Client: This site mixes exposed leucines and aromatic rings with arginines, glutamates and backbone carbonyls. How can a helical minibinder cover the greasy parts while satisfying the polar ones? The target is a gamma-glutamylcyclotransferase AIG2-like domain-containing protein from Oscillatoriales, possibly just one domain of it.

Target sequence: MLTKIFVYGTLKPGECNYYRYCEGKVIKAEEAIAFGQLFHLSELGYPGMTLGQGKVHGVVLSFTDPNIFQSIDVLEGYDPNRPPEANEYNRQQIEVYTVTGISLGLVWTYIMTPQRVSLRGGVFLPEGIWCVPTNEQTIE

Starting binder: QEYYNRPLFKRAMIKFDQYLRYLEKNGEFETEEELMKRVEKFLKAFKEIVKEQGGEELDARMVEIFVEKLRKTLERFWKRYLERQ

Structure prediction before any mutation:
């Protein structure tokens, strides 16, 4: 049984947290679309997704080990024993689709409430794509 | 006392590194003063997040200790940034 997560921000392949948390553990990565709205939180430097009718572009990452949530939940500020309004994101299953519109079924996703997006000064991304511009190669 | 082993503090270190990379890639500062203003906004926002998640006993004292550690990380980041200019 595979564990699947729809990621739309810093956990995407090529982004910093993919290498910290996912590299070497992902057996499949597939571009995908979920329904919702995507925002950039400029004061924090990362995105948030709300549920809704828009489109959010991301990647479904497949893992064989469900324990990956032990670390990723901490990264995302999610604790199932904490009131949902106190979490930064809440992890829930939503329907996710291939780029051609075929359902991938229910997939785990980290969702931010509209109220929290507003509190953090979220800037709507009408294309539903979060990408940090890169002008130069990192020397590190 | 090992405050830095708590999941909340490990998350904070990662989010701060992520934020500094974001600022540099997006050209959000040219001077140390501009960088510090951006970082102050981040720290204010992050303190609110920690309060919401850590409860009363964790957010006051532990956040301030952690902020001081983040300032040292910022000093190293600025020096490396200047070396790359």
């Amino acid at each position: 049984m595979l564990t699947k997560i729809f990621v739309y921000g810093t956990l995407k392949p090529g982004e910093c947290n993919y290498y910290r948390y996912c590299e070497g553990k992902v057996i499949k990565a597939e571009e995908a679309i979920a329904f919702g709205q995507l925002f950039h939180l400029s004061e924090l430097g990362y995105p948030g997704m709300t549920l809704g009718q828009g489109k959010v572009h991301g990647v479904v990452l497949s893992f064989t080990d469900p324990n990956i949530f032990q670390s990723i939940d901490v990264l995302e500020g999610y604790d199932p024993n904490r009131p949902p309004e106190a979490n930064e994101y809440n992890r829930q299953q939503i329907e996710v689709y291939t780029v051609t519109g075929i359902s991938l079924g229910l997939v785990w996703t980290y969702i931010m409430t509209p109220q929290r997006v507003s509190l953090r000064g979220g800037v709507f991304l009408p294309e539903g794509i979060w990408c940090v511009p890169t002008n130069e190669q990192t020397i590190e | 006392q090992e405050y830095y082993n708590r999941p909340l503090f490990k998350r904070a270190m990662i989010k701060f590194d992520q934020y500094l990379r974001y600022l540099e890639k997006n050209g959000e500062f040219e001077t140390e003063e501009e960088l510090m203003k951006r970082v102050e906004k981040f720290l204010k926002a992050f303190k609110e997040i920690v309060k919401e998640q850590g409860g009363e006993e964790l957010d006051a004292r532990m956040v301030e200790i952690f902020v001081e550690k983040l300032r040292k990380t910022l000093e190293r980041f600025w020096k490396r940034y200047l070396e790359r200019q």

Consultant: We can compare each trial with the reference, the best design so far. All structures and binding outcomes here are computed, and none is measured.

Client: Take p.Arg11Leu, p.Ala45Ser and p.Gln53Glu together. Binder Arg11 hydrogen-bonds to the target's Val74 and Leu75 backbone, Ala45 touches target Leu44, and Gln53 bonds to target Gly77 and Arg82.

Consultant: The calculation strongly disfavors them, and no reliable pose emerges. Leucine cannot replace arginine's hydrogen bonds, though any of the edits could contribute.

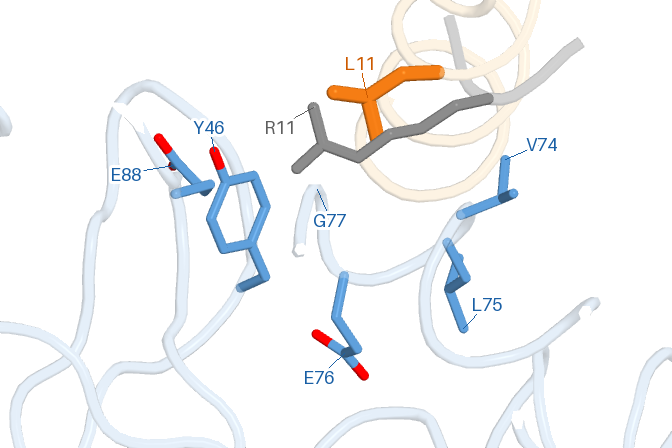
Binder p.Arg11Leu near target Val74, Leu75 and Gly77, with the old side chain gray, the new orange and target residues blue. Here and below, any dashes link polar atoms that lie close in one sampled model; the text goes by what most predictions agree on, which may be fewer bonds.

Client: What about p.Lys15Glu with p.Phe42Ile? The lysine lies against target Tyr46 and Leu75, the phenylalanine against target Leu44.

Consultant: These are expected to hurt badly, leaving the placement uncertain. Reversed charge, a missing ring or both may be responsible.

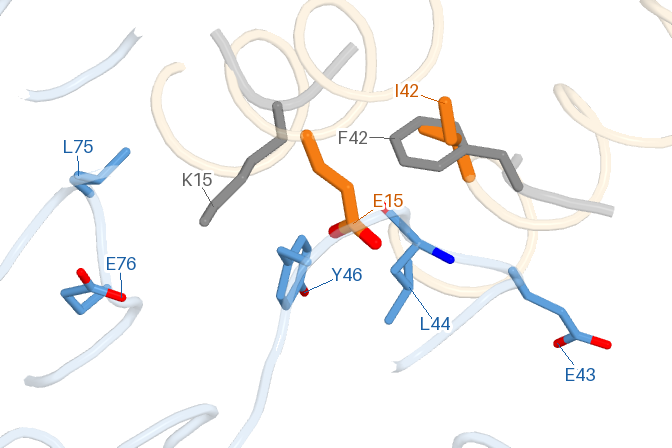
Binder p.Lys15Glu and p.Phe42Ile, overlaid on the reference pose, near target Leu44, Tyr46 and Leu75.

Client: And p.Ile14Val, p.Glu52Gln and p.Arg84Leu? Binder Ile14 meets target Arg20 and Tyr21, Glu52 pairs with target Arg116 and Arg120, and Arg84 has no steady partner.

Consultant: The set is predicted to be damaging, with no dependable pose. Neutralizing the glutamate is one plausible cause.

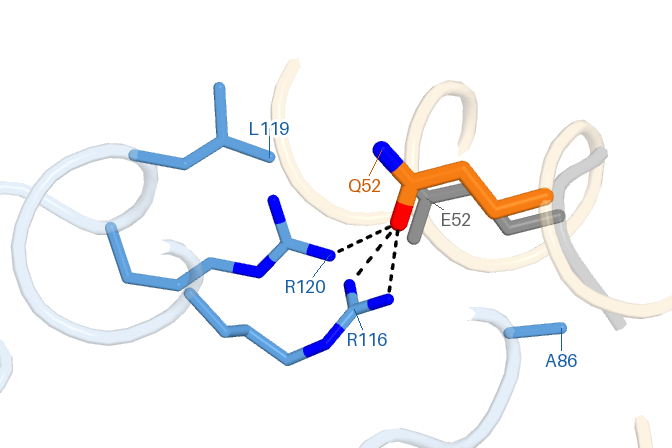
Binder p.Glu52Gln near target Arg116 and Arg120.

Client: Consider p.Lys15Gln and p.Tyr22Arg. The lysine contacts target Tyr46 and Leu75; the tyrosine rests on target His40 and Gly45, hydrogen-bonding to the histidine.

Consultant: This pair is disfavored by the calculation. Its contacts are unresolved, but both replacements may cover those surfaces poorly.

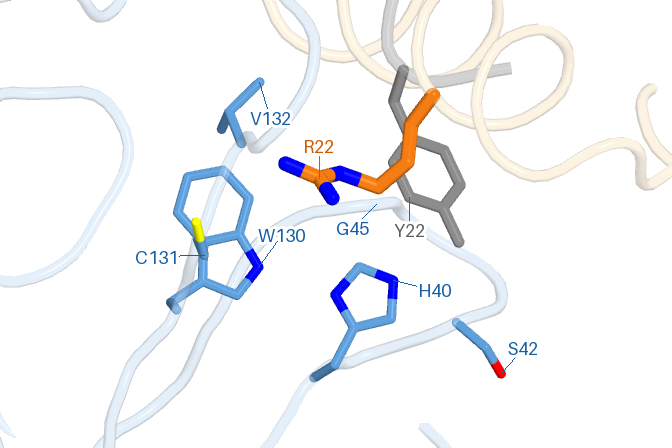
Binder p.Tyr22Arg near target His40 and Gly45.

Client: How about p.Tyr22Ser, p.Glu52Asn and p.Gln53Arg? The originals engage the target's His40, its Arg116 and Arg120, and its Gly77 and Arg82, respectively.

Consultant: Severe damage is predicted, without a settled pose. Removing an acid and adding a base beside target arginines could be costly, as could losing the ring.

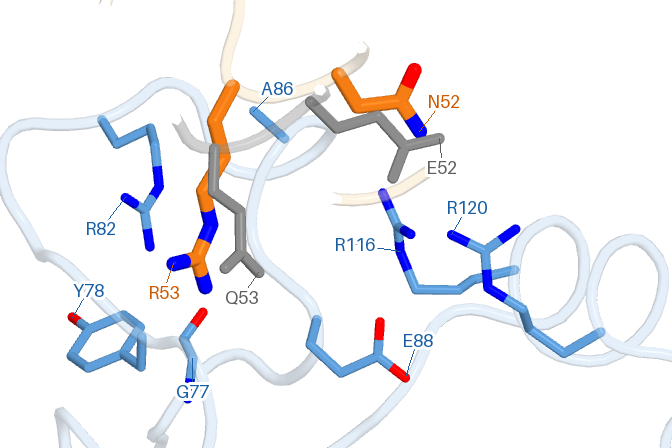
Binder p.Gln53Arg and p.Glu52Asn, overlaid on the reference pose, near target Arg82, Arg116 and Arg120.

Client: Suppose p.Arg11Asn joins p.Phe42Ile, changing the residues that meet target Val74, Leu75 and Leu44?

Consultant: That is expected to hurt greatly, and the pose is unreliable. Asparagine may be too short to reach the target backbone, but its effect cannot be separated from isoleucine's.

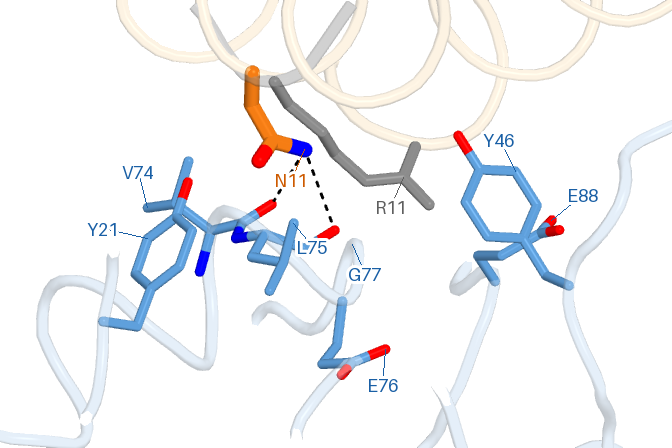
Binder p.Arg11Asn near target Val74 and Leu75.

Client: What of p.Gln18Gly alone? The glutamine touches target Thr10 and Cys16 and hydrogen-bonds to Asn17.

Consultant: The calculation disfavors it and cannot place the binder confidently. Glycine removes the contacting side chain and probably loosens the helix.

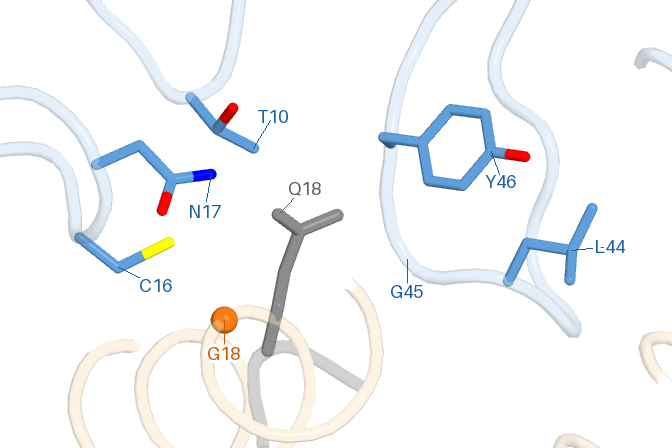
Binder p.Gln18Gly near target Thr10, Cys16 and Asn17.

Client: And p.Phe42Leu, where the ring sits against target Leu44?

Consultant: It is predicted to be highly damaging, with no trustworthy pose. Since leucine is also hydrophobic, the ring's size or shape likely matters, either against the target or within the binder's core.

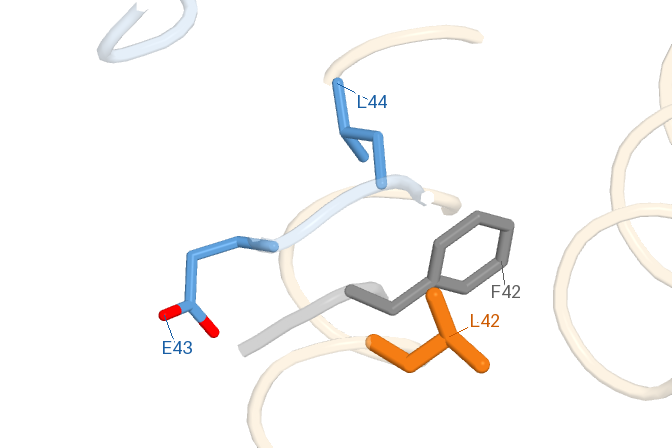
Binder p.Phe42Leu near target Glu43 and Leu44.

Client: Now p.Tyr19Ser, p.Tyr22Trp and p.Ile49Tyr. The tyrosines cover target Glu43, Leu44, His40 and Gly45; the isoleucine meets target Leu44, Glu88 and Arg120.

Consultant: Together they are expected to hurt, and the arrangement is uncertain. Serine might leave a gap while the larger rings crowd their neighbors.

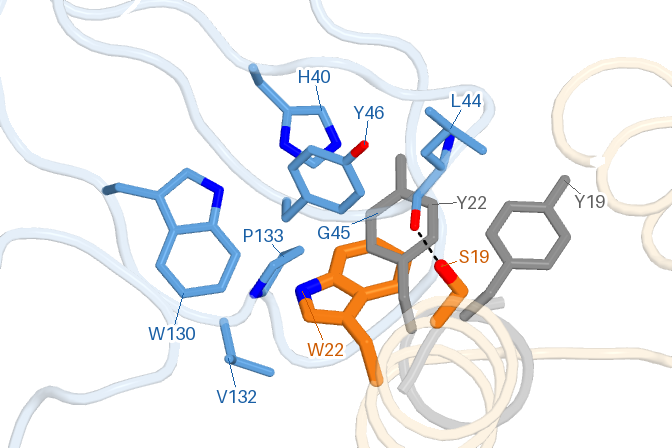
Binder p.Tyr22Trp and p.Tyr19Ser near target His40, Leu44 and Gly45.

Client: Take p.Gln18Arg, p.Tyr19Asp and p.Glu48Ser. The glutamine bonds to target Asn17, the tyrosine lies on target Glu43 and Leu44, and the glutamate pairs with target Arg120.

Consultant: These are heavily disfavored by the calculation, which finds no convincing pose. Aspartate beside an acid and a leucine is one suspect.

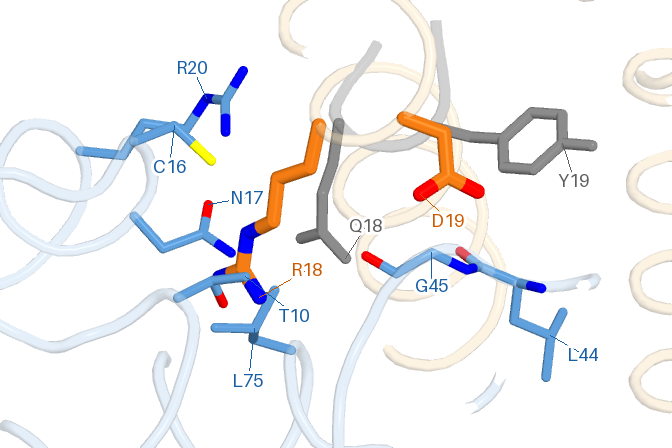
Binder p.Gln18Arg and p.Tyr19Asp, overlaid on the reference pose, near target Cys16, Asn17 and Leu44.

Client: What does p.Arg21Gln do? That arginine sits near the like charge of target Arg20.

Consultant: It is predicted to be tolerated, with no clear gain, so it is not kept. Glutamine grazes target Cys16 and Arg20, while binder Pro7 and Arg11 lose packing against target Val74. The repulsion may cost little.

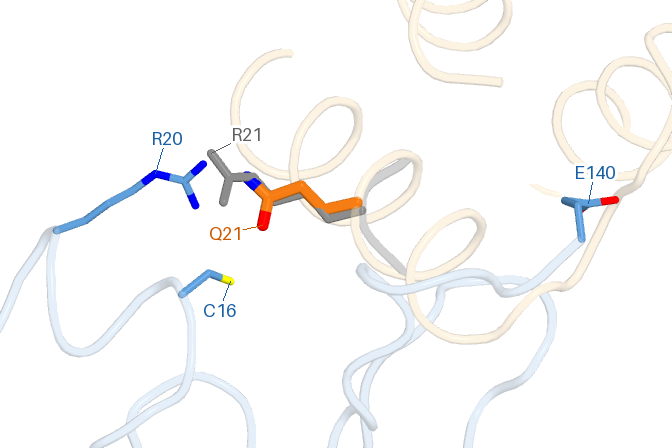
Binder p.Arg21Gln near target Cys16 and Arg20.

Client: And p.Phe46Met? This phenylalanine only brushes target Leu44.

Consultant: The edit is favored by the calculation and enters the reference. Methionine lightly touches target Leu44 and Tyr46, while binder Arg11 loses packing against target Val74. These contacts hardly explain the gain; a flexible side chain may fit better between the helices.

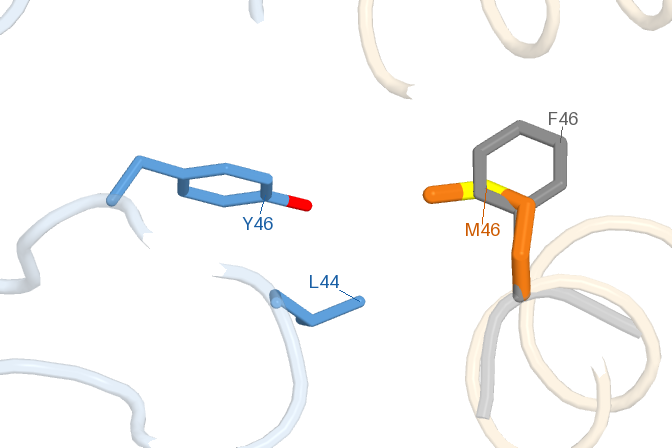
Binder p.Phe46Met near target Leu44 and Tyr46.

Client: What about p.Tyr81Arg, on the third helix, with no steady target contact?

Consultant: No real change is expected, and the reference stands. Arginine finds no lasting partner either, probably explaining the indifference.

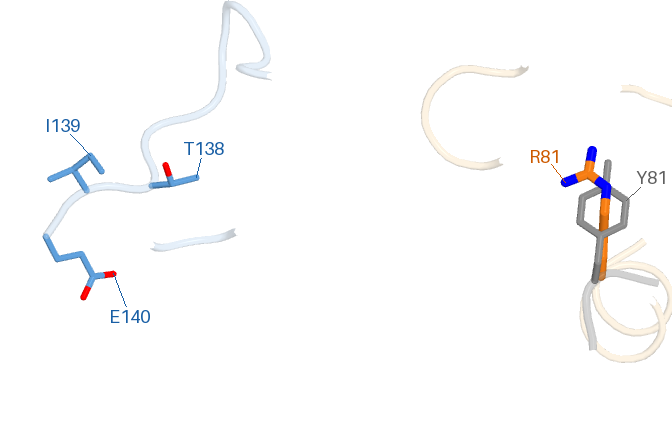
Binder p.Tyr81Arg with target Thr138, Ile139 and Glu140.

Client: Consider p.Glu48His with p.Glu52Asn. These glutamates form salt bridges with target Arg120 and Arg116, respectively.

Consultant: The pair is predicted to be very damaging. Histidine hydrogen-bonds to target Arg120, asparagine just grazes target Ala86, and binder Arg11 loses a salt bridge to target Glu88. Neutral polar groups seem poor substitutes for charge here.

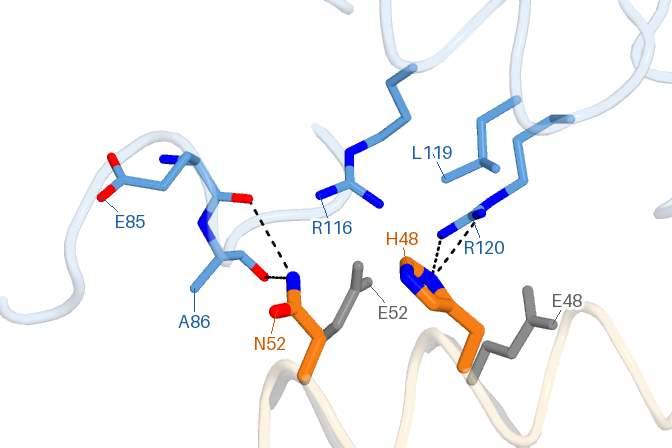
Binder p.Glu52Asn and p.Glu48His near target Ala86, Arg116 and Arg120.

Client: And p.Tyr19His with p.Glu48Met? The tyrosine now covers target Leu44 and Gly45; the glutamate pairs with target Arg120.

Consultant: They are expected to hurt considerably. Histidine touches target Leu44 and bonds to its backbone, while methionine skims target Leu119. Binder Arg11 trades its salt bridge with target Glu88 for packing, and binder Gln53 loses its bond to target Gly77. The new hydrogen bond apparently cannot offset these losses.

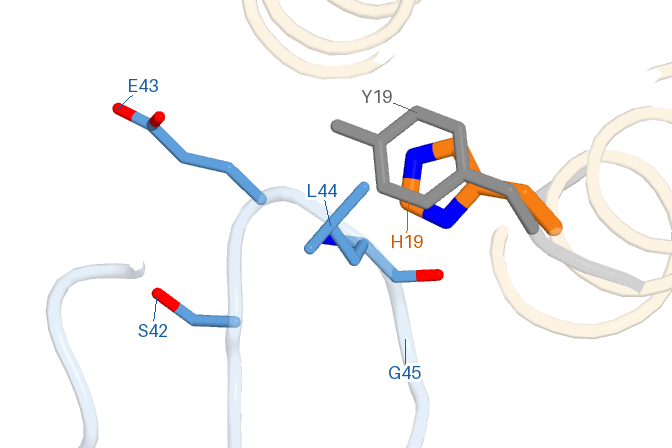
Binder p.Tyr19His near target Leu44 and Gly45.

Client: How about p.Lys10Asp with p.Tyr19Phe? The lysine has no steady target partner; the tyrosine rests on target Leu44 and Gly45.

Consultant: This is predicted to be advantageous, and both join the reference. Aspartate stays unengaged, and phenylalanine keeps the packing. Binder Tyr22 reaches target Trp130, and binder Arg38 bonds to target Ser42's backbone. The hydroxyl looks dispensable, though neither edit can take sole credit.

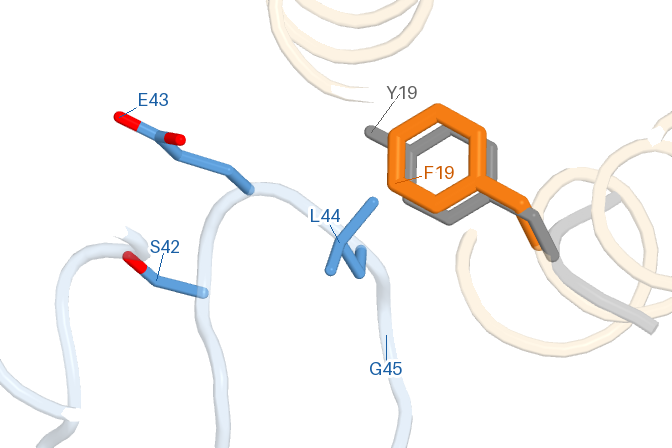
Binder p.Tyr19Phe near target Leu44 and Gly45.

Client: Take p.Asn26Ser, p.Ala45Ile and p.Gln53Glu. The originals touch the target's Pro133, its Leu44 and Arg120, and its Arg82, respectively.

Consultant: The calculation favors them, and all are carried forward. Those contacts persist, and isoleucine and binder Phe19 both reach target Glu43. Binder Arg38 forms a salt bridge with that glutamate, and binder Lys25 gains a backbone bond to target Asn135. Binder Tyr22 leaves target Trp130, and binder Ile49 leaves target Leu44. Isoleucine may fill space better. Since p.Gln53Glu also appears in a strongly disfavored trial, its own contribution is unclear.

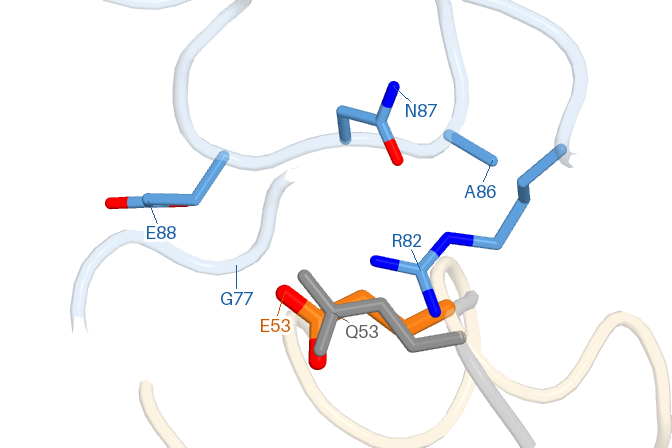
Binder p.Gln53Glu near target Arg82.

Client: And p.Ile14Ser, where isoleucine lies against target Arg20?

Consultant: It is expected to hurt and is not kept. Serine hydrogen-bonds to that arginine, but binder Arg11 loses packing on target Leu75, and the bonds to target Asn135 and Glu43 disappear. Bulk against arginine's hydrocarbon stem may help seat the helix.

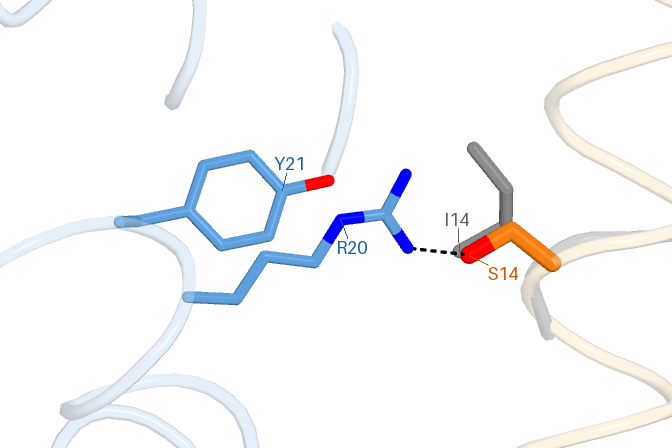
Binder p.Ile14Ser near target Arg20 and Tyr21.

Client: Which design is best overall?

Consultant: The one carrying p.Lys10Asp, p.Tyr19Phe, p.Asn26Ser, p.Ala45Ile, p.Phe46Met and p.Gln53Glu. It is strongly favored over the start, with a confidently modelled interface.

Final binder: QEYYNRPLFDRAMIKFDQFLRYLEKSGEFETEEELMKRVEKFLKIMKEIVKEEGGEELDARMVEIFVEKLRKTLERFWKRYLERQ

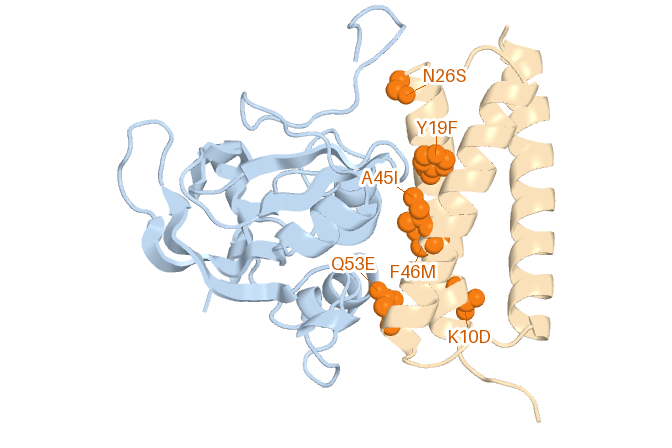
The final complex, with the target pale blue, the binder pale orange and changed side chains as orange spheres.

Client: So what does this target want?

Consultant: The predictions favor hydrophobic cover around target Leu44, from binder Phe42, Phe19 and Ile45, and acids at binder positions 48 and 52 near the target's arginines, though only Glu52 retains salt bridges in the final model. On the first helix, they favor binder Ile14 against target Arg20 and Gln18 bonding to target Asn17. Binder Arg11 and Lys15 reach target Leu75's backbone, and binder Tyr22 meets target His40, although these are only changed alongside other edits.

The predictions argue against swapping binder Phe42 for an aliphatic residue, stripping Gln18's side chain, neutralizing both acids, or trading Ile14's packing for a small polar group.